# Reshaping a nanobody against the AKT-2 PH domain

The starting design is a 115-residue nanobody modelled against the PH domain of the *Caenorhabditis elegans* serine/threonine-protein kinase AKT-2. It sits along the domain's C-terminal helix and reaches onto neighbouring strands and loops.

Target sequence: DIVIESWLHKKGEHIRNWRPRYFILFRDGTLLGFRSKPKEDQPLPEPLNNFMIRDAATVCLDKPRPNMFIVRCLQWTTVIERTFYADSADFRQMWIEAIQAVSS

Starting nanobody: QVQLQESGGGLVQAGGSLRLSCAVSGITISSVITYWYRQAPGKQRELVAIILSSGVALYADSAKGRFTISRDNTKNTVYLQMDNLKPEDTAVYYCNAFRRRRSYWGQGTQVTVSS

A model of the two together, with the target as the first chain:
Amino acid sequence: DIVIESWLHKKGEHIRNWRPRYFILFRDGTLLGFRSKPKEDQPLPEPLNNFMIRDAATVCLDKPRPNMFIVRCLQWTTVIERTFYADSADFRQMWIEAIQAVSS
Amino acid sequence: QVQLQESGGGLVQAGGSLRLSCAVSGITISSVITYWYRQAPGKQRELVAIILSSGVALYADSAKGRFTISRDNTKNTVYLQMDNLKPEDTAVYYCNAFRRRRSYWGQGTQVTVSS
């Protein structure tokens, strides 16, 4: 049960460069990131990124790169913030709406 | 209650066209993400097209250039225009609406494309 999936570039948490990742957002709010697109006829590989989207705010930016968005989630006692850019404005809109659709 | 009802399926010759409709009640189509999926016998359900609440459309590779998803907010109905149909498009087509972790499915409509 997938909301959407696509390539995104994710900003690294320590080395703050852009890394391509294939992200899948599940309808239960699970967000998994992979080094490559998982094959449909095989079990999912070990993800590089594993988040739970429960309540999220998003902010759109177009600098320093076009089609950027930031996802902020309040988890228990910690605010988690992750920065992405999409391949197009349409794909960014898709991700914004998908994240909102899994938020309460 | 939210209900989705697909219509417009049928038998068509290869190269032909069909327009599928998904009539929605109980929820406003401009507040949901709406999908068209299809499932051929013995195969897994596959995504065909998405229309976002904003009206932005996205397509699977198999549909690009041949299929168009659209909607009419006044009729609360989502459409799938299918052109240049091929036998491999034969499947049951389902519409699906998603909002706030709730998913709503139609019953499906059969599309059969003969060679």

Numbering runs sequentially along each chain, without an antibody numbering scheme. The binder's CDR2 loop lies against target helix residues Asp90, Gln93, Met94 and Glu97, while CDR3 meets the helix end at Ala101 and Val102. Binder Tyr35, in CDR1, rests on target Val3, and binder Tyr37, Asn96 and Ser103 hydrogen-bond to target Arg27.

All structures here, and all verdicts on whether binding strengthens, weakens or holds, are computed rather than measured. Each mutant carries binder substitutions made on the best design so far and is compared with it.

## Tyr35 to Trp and Ser53 to Asn

What happens when both side chains grow?

Prediction: Affinity is expected to be far lower. Binder Tyr35 lay against target Val3 and hydrogen-bonded to its backbone, while binder Ser53 bonded to target Glu97. Tryptophan lacks the tyrosine hydroxyl and asparagine needs more room than serine. Either could matter, but the mutant has no reliable pose to inspect.

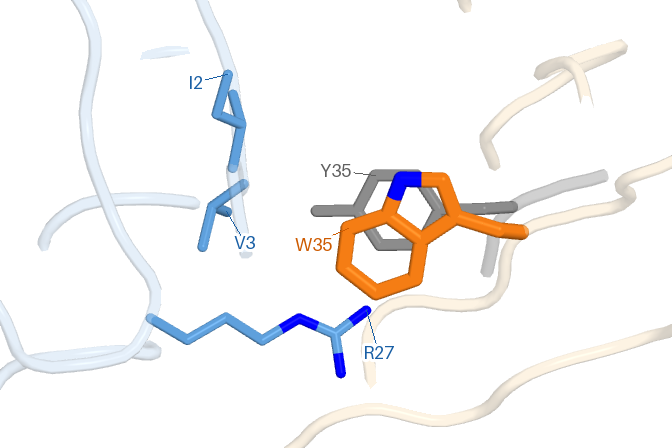
Binder Tyr35 to Trp, with the old side chain gray, the new one orange, and target Ile2, Val3 and Arg27 blue. In every panel, a dashed line is a polar contact in that particular model; the discussion ignores those that don't recur across predictions.

## Leu58 to Asn and Arg101 to Ile

How does the binder fare with one site made polar and another nonpolar?

Prediction: Computed affinity is much lower, and the binder cannot be placed with confidence. Its Leu58 touched target Met94, and its Arg101 hydrogen-bonded to the backbone of target Asp28, Ile53 and Val102. Asparagine is a poor partner for methionine, and an isoleucine side chain donates no hydrogen bonds, so both substitutions are suspects.

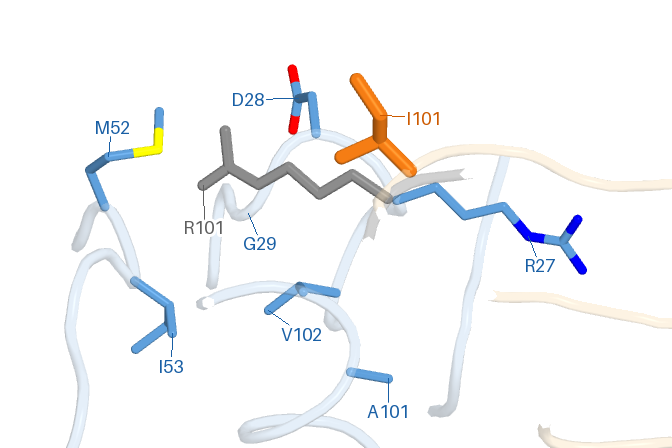
Binder Arg101 to Ile, near target Asp28, Ile53, Ala101 and Val102.

## Ser54 to Asn and Arg101 to Glu

What follows from an amide in CDR2 and a charge reversal in CDR3?

Prediction: The mutant has lower predicted affinity and sits differently. Binder residue 54 leaves target Glu97 to bond with Asp1. Binder Glu101 lies against target Ser6, Trp7 and Tyr22 and forms a salt bridge with Lys37. Glutamate cannot replace arginine as a donor to backbone carbonyls, which may help explain the move.

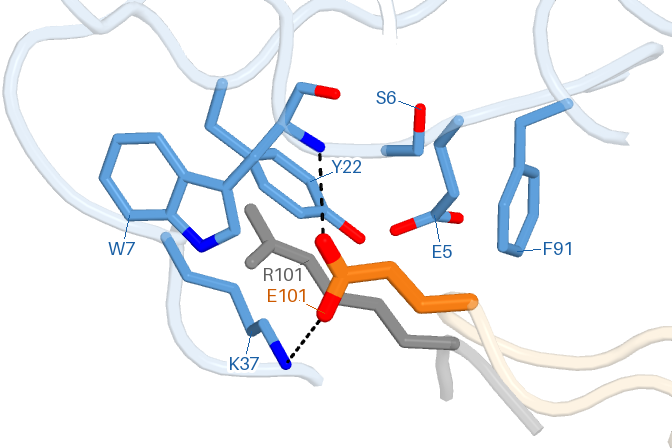
Binder Arg101 to Glu, with target Ser6, Trp7, Tyr22 and Lys37.

## Tyr35 to Ile

What does a branched aliphatic side chain do in place of this ring?

Prediction: This substitution alone makes modelled affinity far lower, with no dependable pose. Isoleucine is hydrophobic but cannot reproduce tyrosine's hydrogen bond to the backbone of target Val3. The site probably needs the ring's reach, its hydroxyl or both.

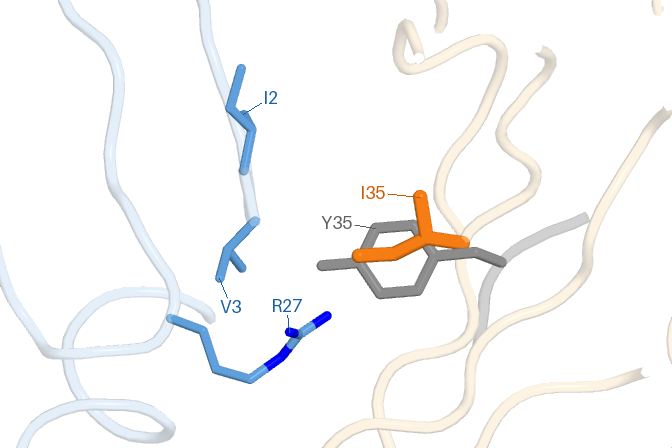
Binder Tyr35 to Ile, beside target Ile2, Val3 and Arg27.

## Leu52 to Asn and Arg100 to Ser

How do two small polar residues affect binding?

Prediction: Computed affinity is higher, and both substitutions are carried forward. Binder Leu52 rested on target Gln93, Met94 and Glu97; asparagine keeps the latter two contacts and adds a hydrogen bond to Glu97. Binder residue 100 bonds to target Ala101 backbone to backbone, which serine preserves.

Elsewhere, binder Tyr35, Val56 and Leu58 gain contacts with target Arg27, Met94 and Ile4 respectively, while binder Ser54 loses its backbone bond to target Glu97. A new donor beside that carboxylate plausibly helps, although neither substitution is tested alone.

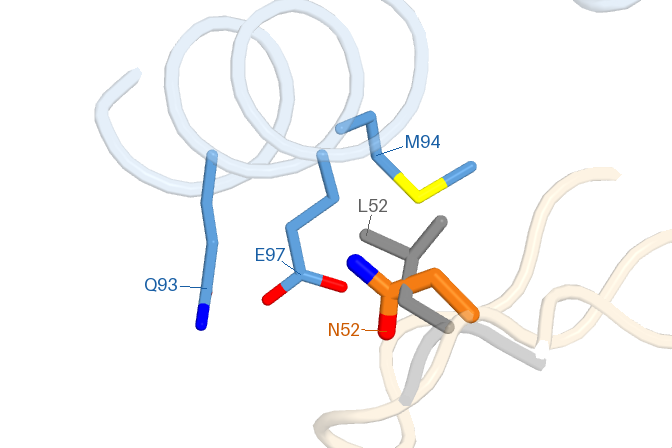
Binder Leu52 to Asn, with target Gln93, Met94 and Glu97.

## Ile33 to Pro and Arg101 to Lys

What comes of adding proline while exchanging one positive residue for another?

Prediction: Far lower affinity is expected, and the pose is uncertain. Binder Ile33 touched target Glu97 and Ala98, and proline may distort the backbone there. At binder position 101, lysine keeps the charge but lacks the branched guanidinium that can reach several target carbonyls together. The two effects cannot be separated.

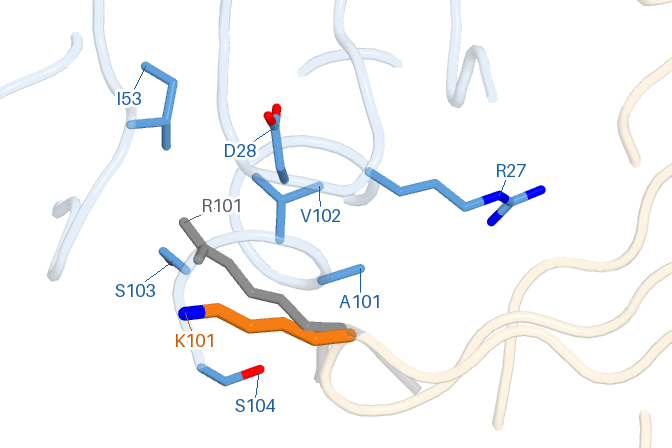
Binder Arg101 to Lys, near target Asp28, Ile53 and Val102.

## Leu58 to Asn

What does this substitution do by itself?

Prediction: It leaves predicted affinity much lower and yields no trustworthy pose. In the best design so far, binder Leu58 covers target Ile4, Phe91 and Met94. An amide would probably give up water on this nonpolar patch without finding hydrogen bonds in return.

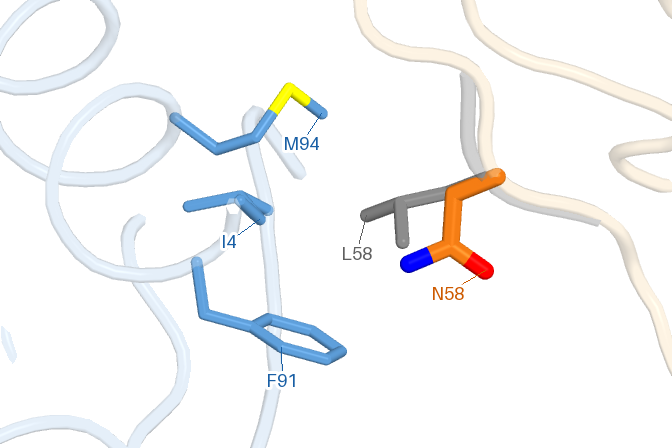
Binder Leu58 to Asn, with target Ile4, Phe91 and Met94.

## Ser53 to Glu and Phe98 to Ala

How does the interface respond to adding an acid and removing a ring?

Prediction: Modelled affinity is far lower, with no clear placement of the binder. Its Ser53 bonded to target Glu97, which a glutamate might repel. Its Phe98 nestled among target Val3, Arg27, Ala101 and Val102, a space alanine would leave largely empty. Either could account for the result.

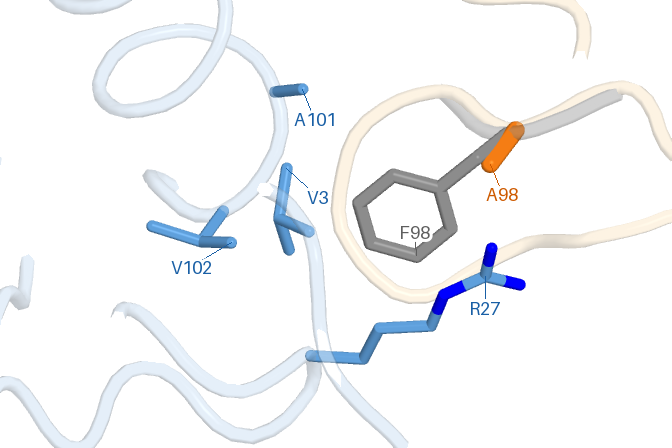
Binder Phe98 to Ala, among target Val3, Arg27, Ala101 and Val102.

## Phe98 to Glu and Ser100 to Val

What if CDR3 takes on an acid and a branched side chain?

Prediction: The pair gives much lower computed affinity and an unresolved pose. Glutamate could in principle pair with target Arg27, but seems ill suited to the nonpolar residues that binder Phe98 also covered. Binder Ser100 used its backbone to bond with target Ala101, making valine the less obvious cause, though it is not cleared.

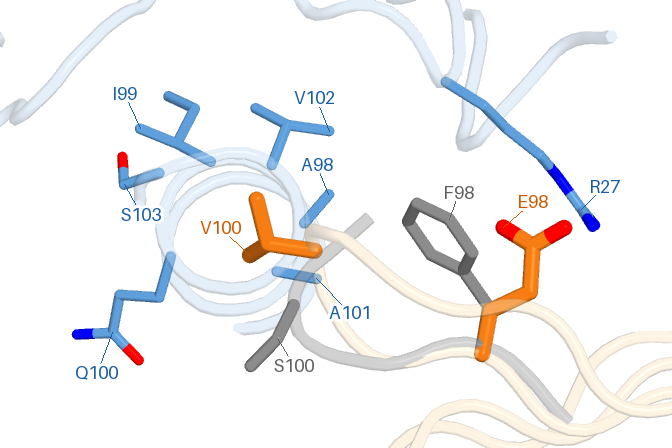
Binder Phe98 to Glu and Ser100 to Val, near target Arg27, Ala101 and Val102.

## Ser53 to Tyr

What changes when the hydroxyl sits on an aromatic ring?

Prediction: Affinity is predicted to be far lower, and no convincing pose emerges. Binder Ser53 bonded to target Glu97 through both backbone and side chain. Tyrosine holds its hydroxyl much farther out, and its bulk may prevent the loop's close approach.

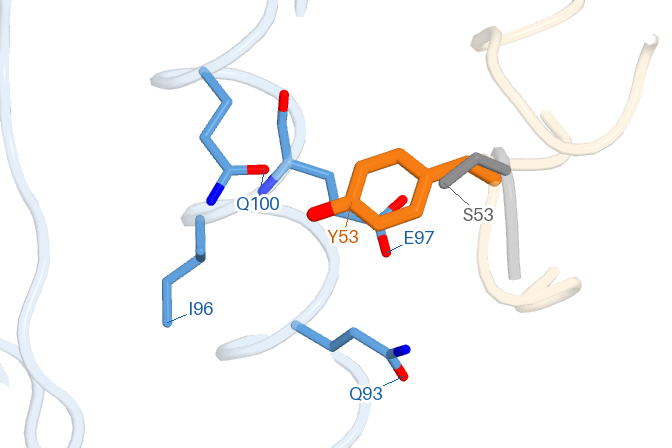
Binder Ser53 to Tyr, with target Gln93, Ile96, Glu97 and Gln100.

## Tyr35 to Arg and Asn96 to Lys

How are two added positive charges received?

Prediction: Expected affinity is much lower, and the binder's position is in doubt. Binder Tyr35 touched target Val3 and Arg27, and binder Asn96 hydrogen-bonded to the same arginine. The substitutions would crowd positive charges together, so repulsion may compound the loss of those contacts.

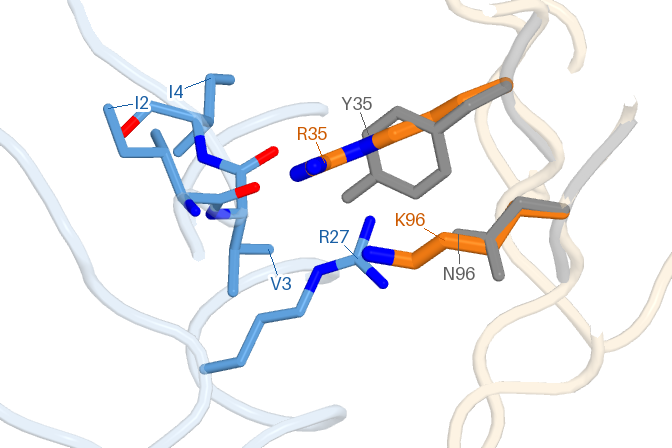
Binder Tyr35 to Arg and Asn96 to Lys, beside target Val3 and Arg27.

## Asn52 to Leu and Phe98 to Leu

What does leucine do at both positions?

Prediction: The result is far lower predicted affinity, without a reliable pose. Binder residue 52 gives up the group that bonded to target Glu97, and binder residue 98 loses the ring that spanned target Val3, Arg27, Ala101 and Val102. The starting design docked with Leu52, so suspicion leans toward the missing ring, but that change is not isolated.

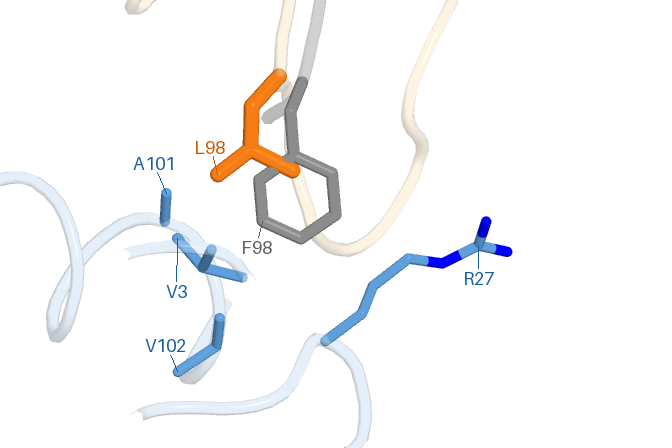
Binder Phe98 to Leu, with target Val3, Arg27, Ala101 and Val102.

## Val56 to Ile

What difference does one extra carbon make?

Prediction: Modelled affinity is higher, making this mutant the best design so far. Binder Ile56 keeps valine's contacts with target Asp90 and Met94 and also reaches Gln93, suggesting a fuller fit against the helix. Farther away, binder Ser100 gains a hydrogen bond to target Ser104.

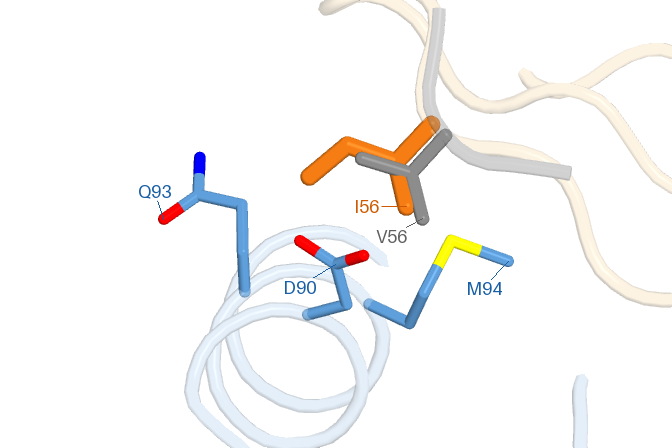
Binder Val56 to Ile, beside target Asp90, Gln93 and Met94.

## Ile29 to Val and Asn52 to Thr

How does the design fare with both side chains trimmed?

Prediction: Higher affinity is predicted, and both substitutions are kept. Binder residue 29 has no lasting target contact in either form. Binder Thr52 still touches target Met94 and hydrogen-bonds to Glu97, though it no longer lies against that glutamate. Binder Ser54 regains its backbone bond to target Glu97, while binder Leu58 and Ser100 lose their contacts with target Ile4 and Ser104 respectively. Threonine may seat CDR2 better, but an indirect effect of the valine remains possible.

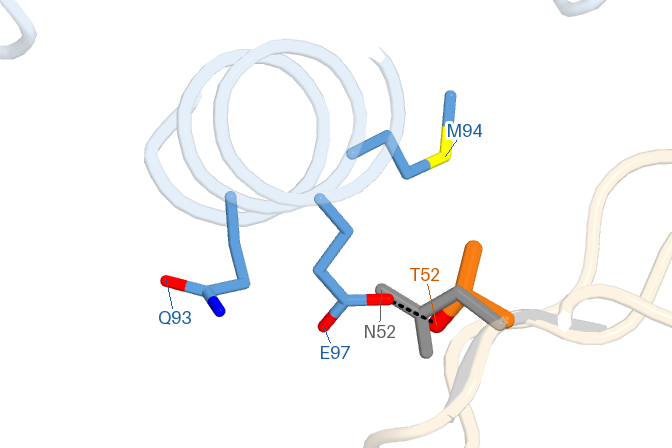
Binder Asn52 to Thr, with target Gln93, Met94 and Glu97.

## Tyr35 to Ile and Phe98 to Leu

What happens when two aromatic residues become aliphatic?

Prediction: Computed affinity ends up far lower, and the complex has no well-defined arrangement. Both binder rings touched target Val3 and Arg27. Tyr35 to Ile was already damaging alone, so this mutant says little more about binder position 98.

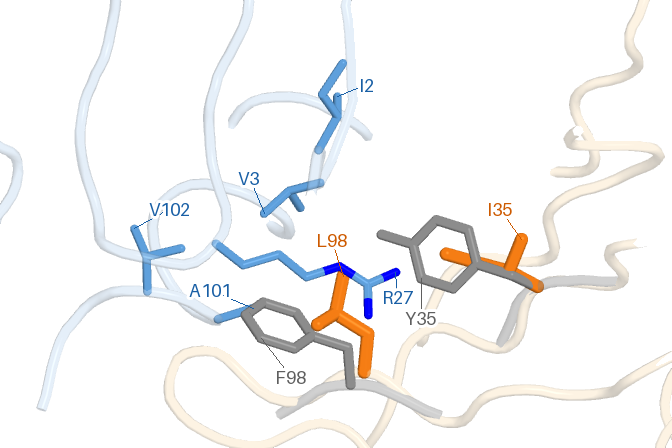
Binder Tyr35 to Ile and Phe98 to Leu, near target Val3, Arg27, Ala101 and Val102.

## Ser53 to Gly and Ser103 to Asp

What follows when one serine loses its side chain and another becomes an acid?

Prediction: Together they give higher predicted affinity, and both are carried forward. Binder Gly53 loses the side-chain bond to target Glu97 but retains the backbone one. Binder Asp103 turns a hydrogen bond with target Arg27 into a salt bridge, and binder Ile33 picks up contact with target Ala98. Glycine's backbone freedom, the charge pair or both may contribute.

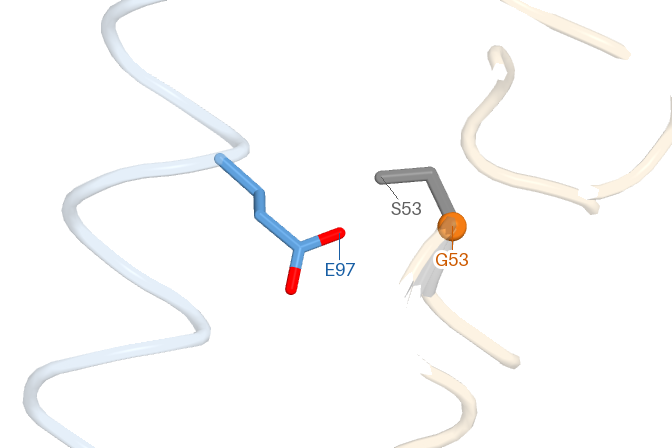
Binder Ser53 to Gly, beside target Glu97.

## Ala57 to Thr and Asp103 to Ser

What is the effect of restoring this serine while adding a threonine?

Prediction: Modelled affinity is essentially unchanged, and neither substitution is kept. Binder residue 57 makes no persistent target contact before or after, and binder Ser103 returns to a plain hydrogen bond with target Arg27. Unless threonine masks a loss, the salt bridge adds little, hinting that glycine mattered more in the previous mutant.

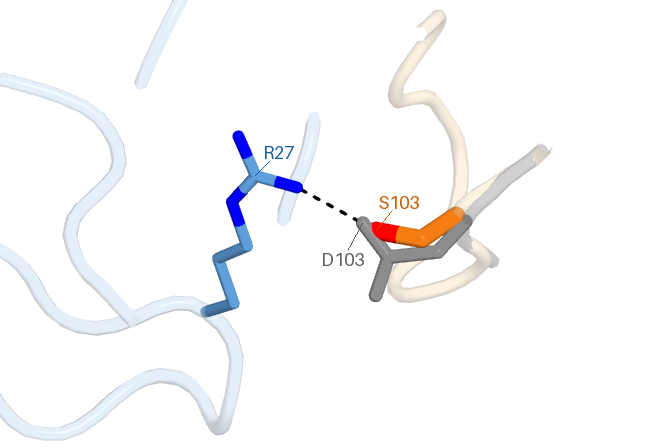
Binder Asp103 to Ser, beside target Arg27.

## The final design and what the target wants

The best design overall combines Ile29 to Val, Leu52 to Thr, Ser53 to Gly, Val56 to Ile, Arg100 to Ser and Ser103 to Asp. Its predicted affinity is far higher than the starting design's, and its interface is modelled with confidence.

Final nanobody: QVQLQESGGGLVQAGGSLRLSCAVSGITVSSVITYWYRQAPGKQRELVAIITGSGIALYADSAKGRFTISRDNTKNTVYLQMDNLKPEDTAVYYCNAFRSRRDYWGQGTQVTVSS

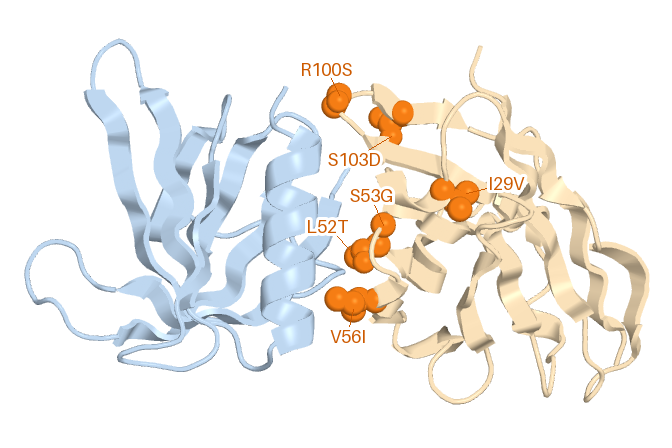
The whole final complex, with the target pale blue, the binder pale orange and side chains that differ from the start as orange spheres.

Along the helix, the predictions favor small binder residues that offer hydrogen bonds to target Glu97: Thr52, Gly53 and Ser54. Beside them, they favor hydrophobic binder Ile56 and Leu58 over target Met94. Single substitutions warn against a bulky ring at binder position 53 and a polar amide at 58.

Around target Val3 and Arg27, they favor the binder's aromatic Tyr35 and Phe98, with Tyr37, Asn96 and either Asp or Ser at 103 as polar partners for the arginine. Replacing those rings or adding positive charge nearby is best avoided.

At the helix end, they favor binder Arg101 reaching to the target backbone, next to a residue 100 that bonds through its own backbone and can be as small as serine. The case for keeping binder Asn96, Phe98 and Arg101 rests on paired substitutions, but every mutant that replaces one of them has lower predicted affinity.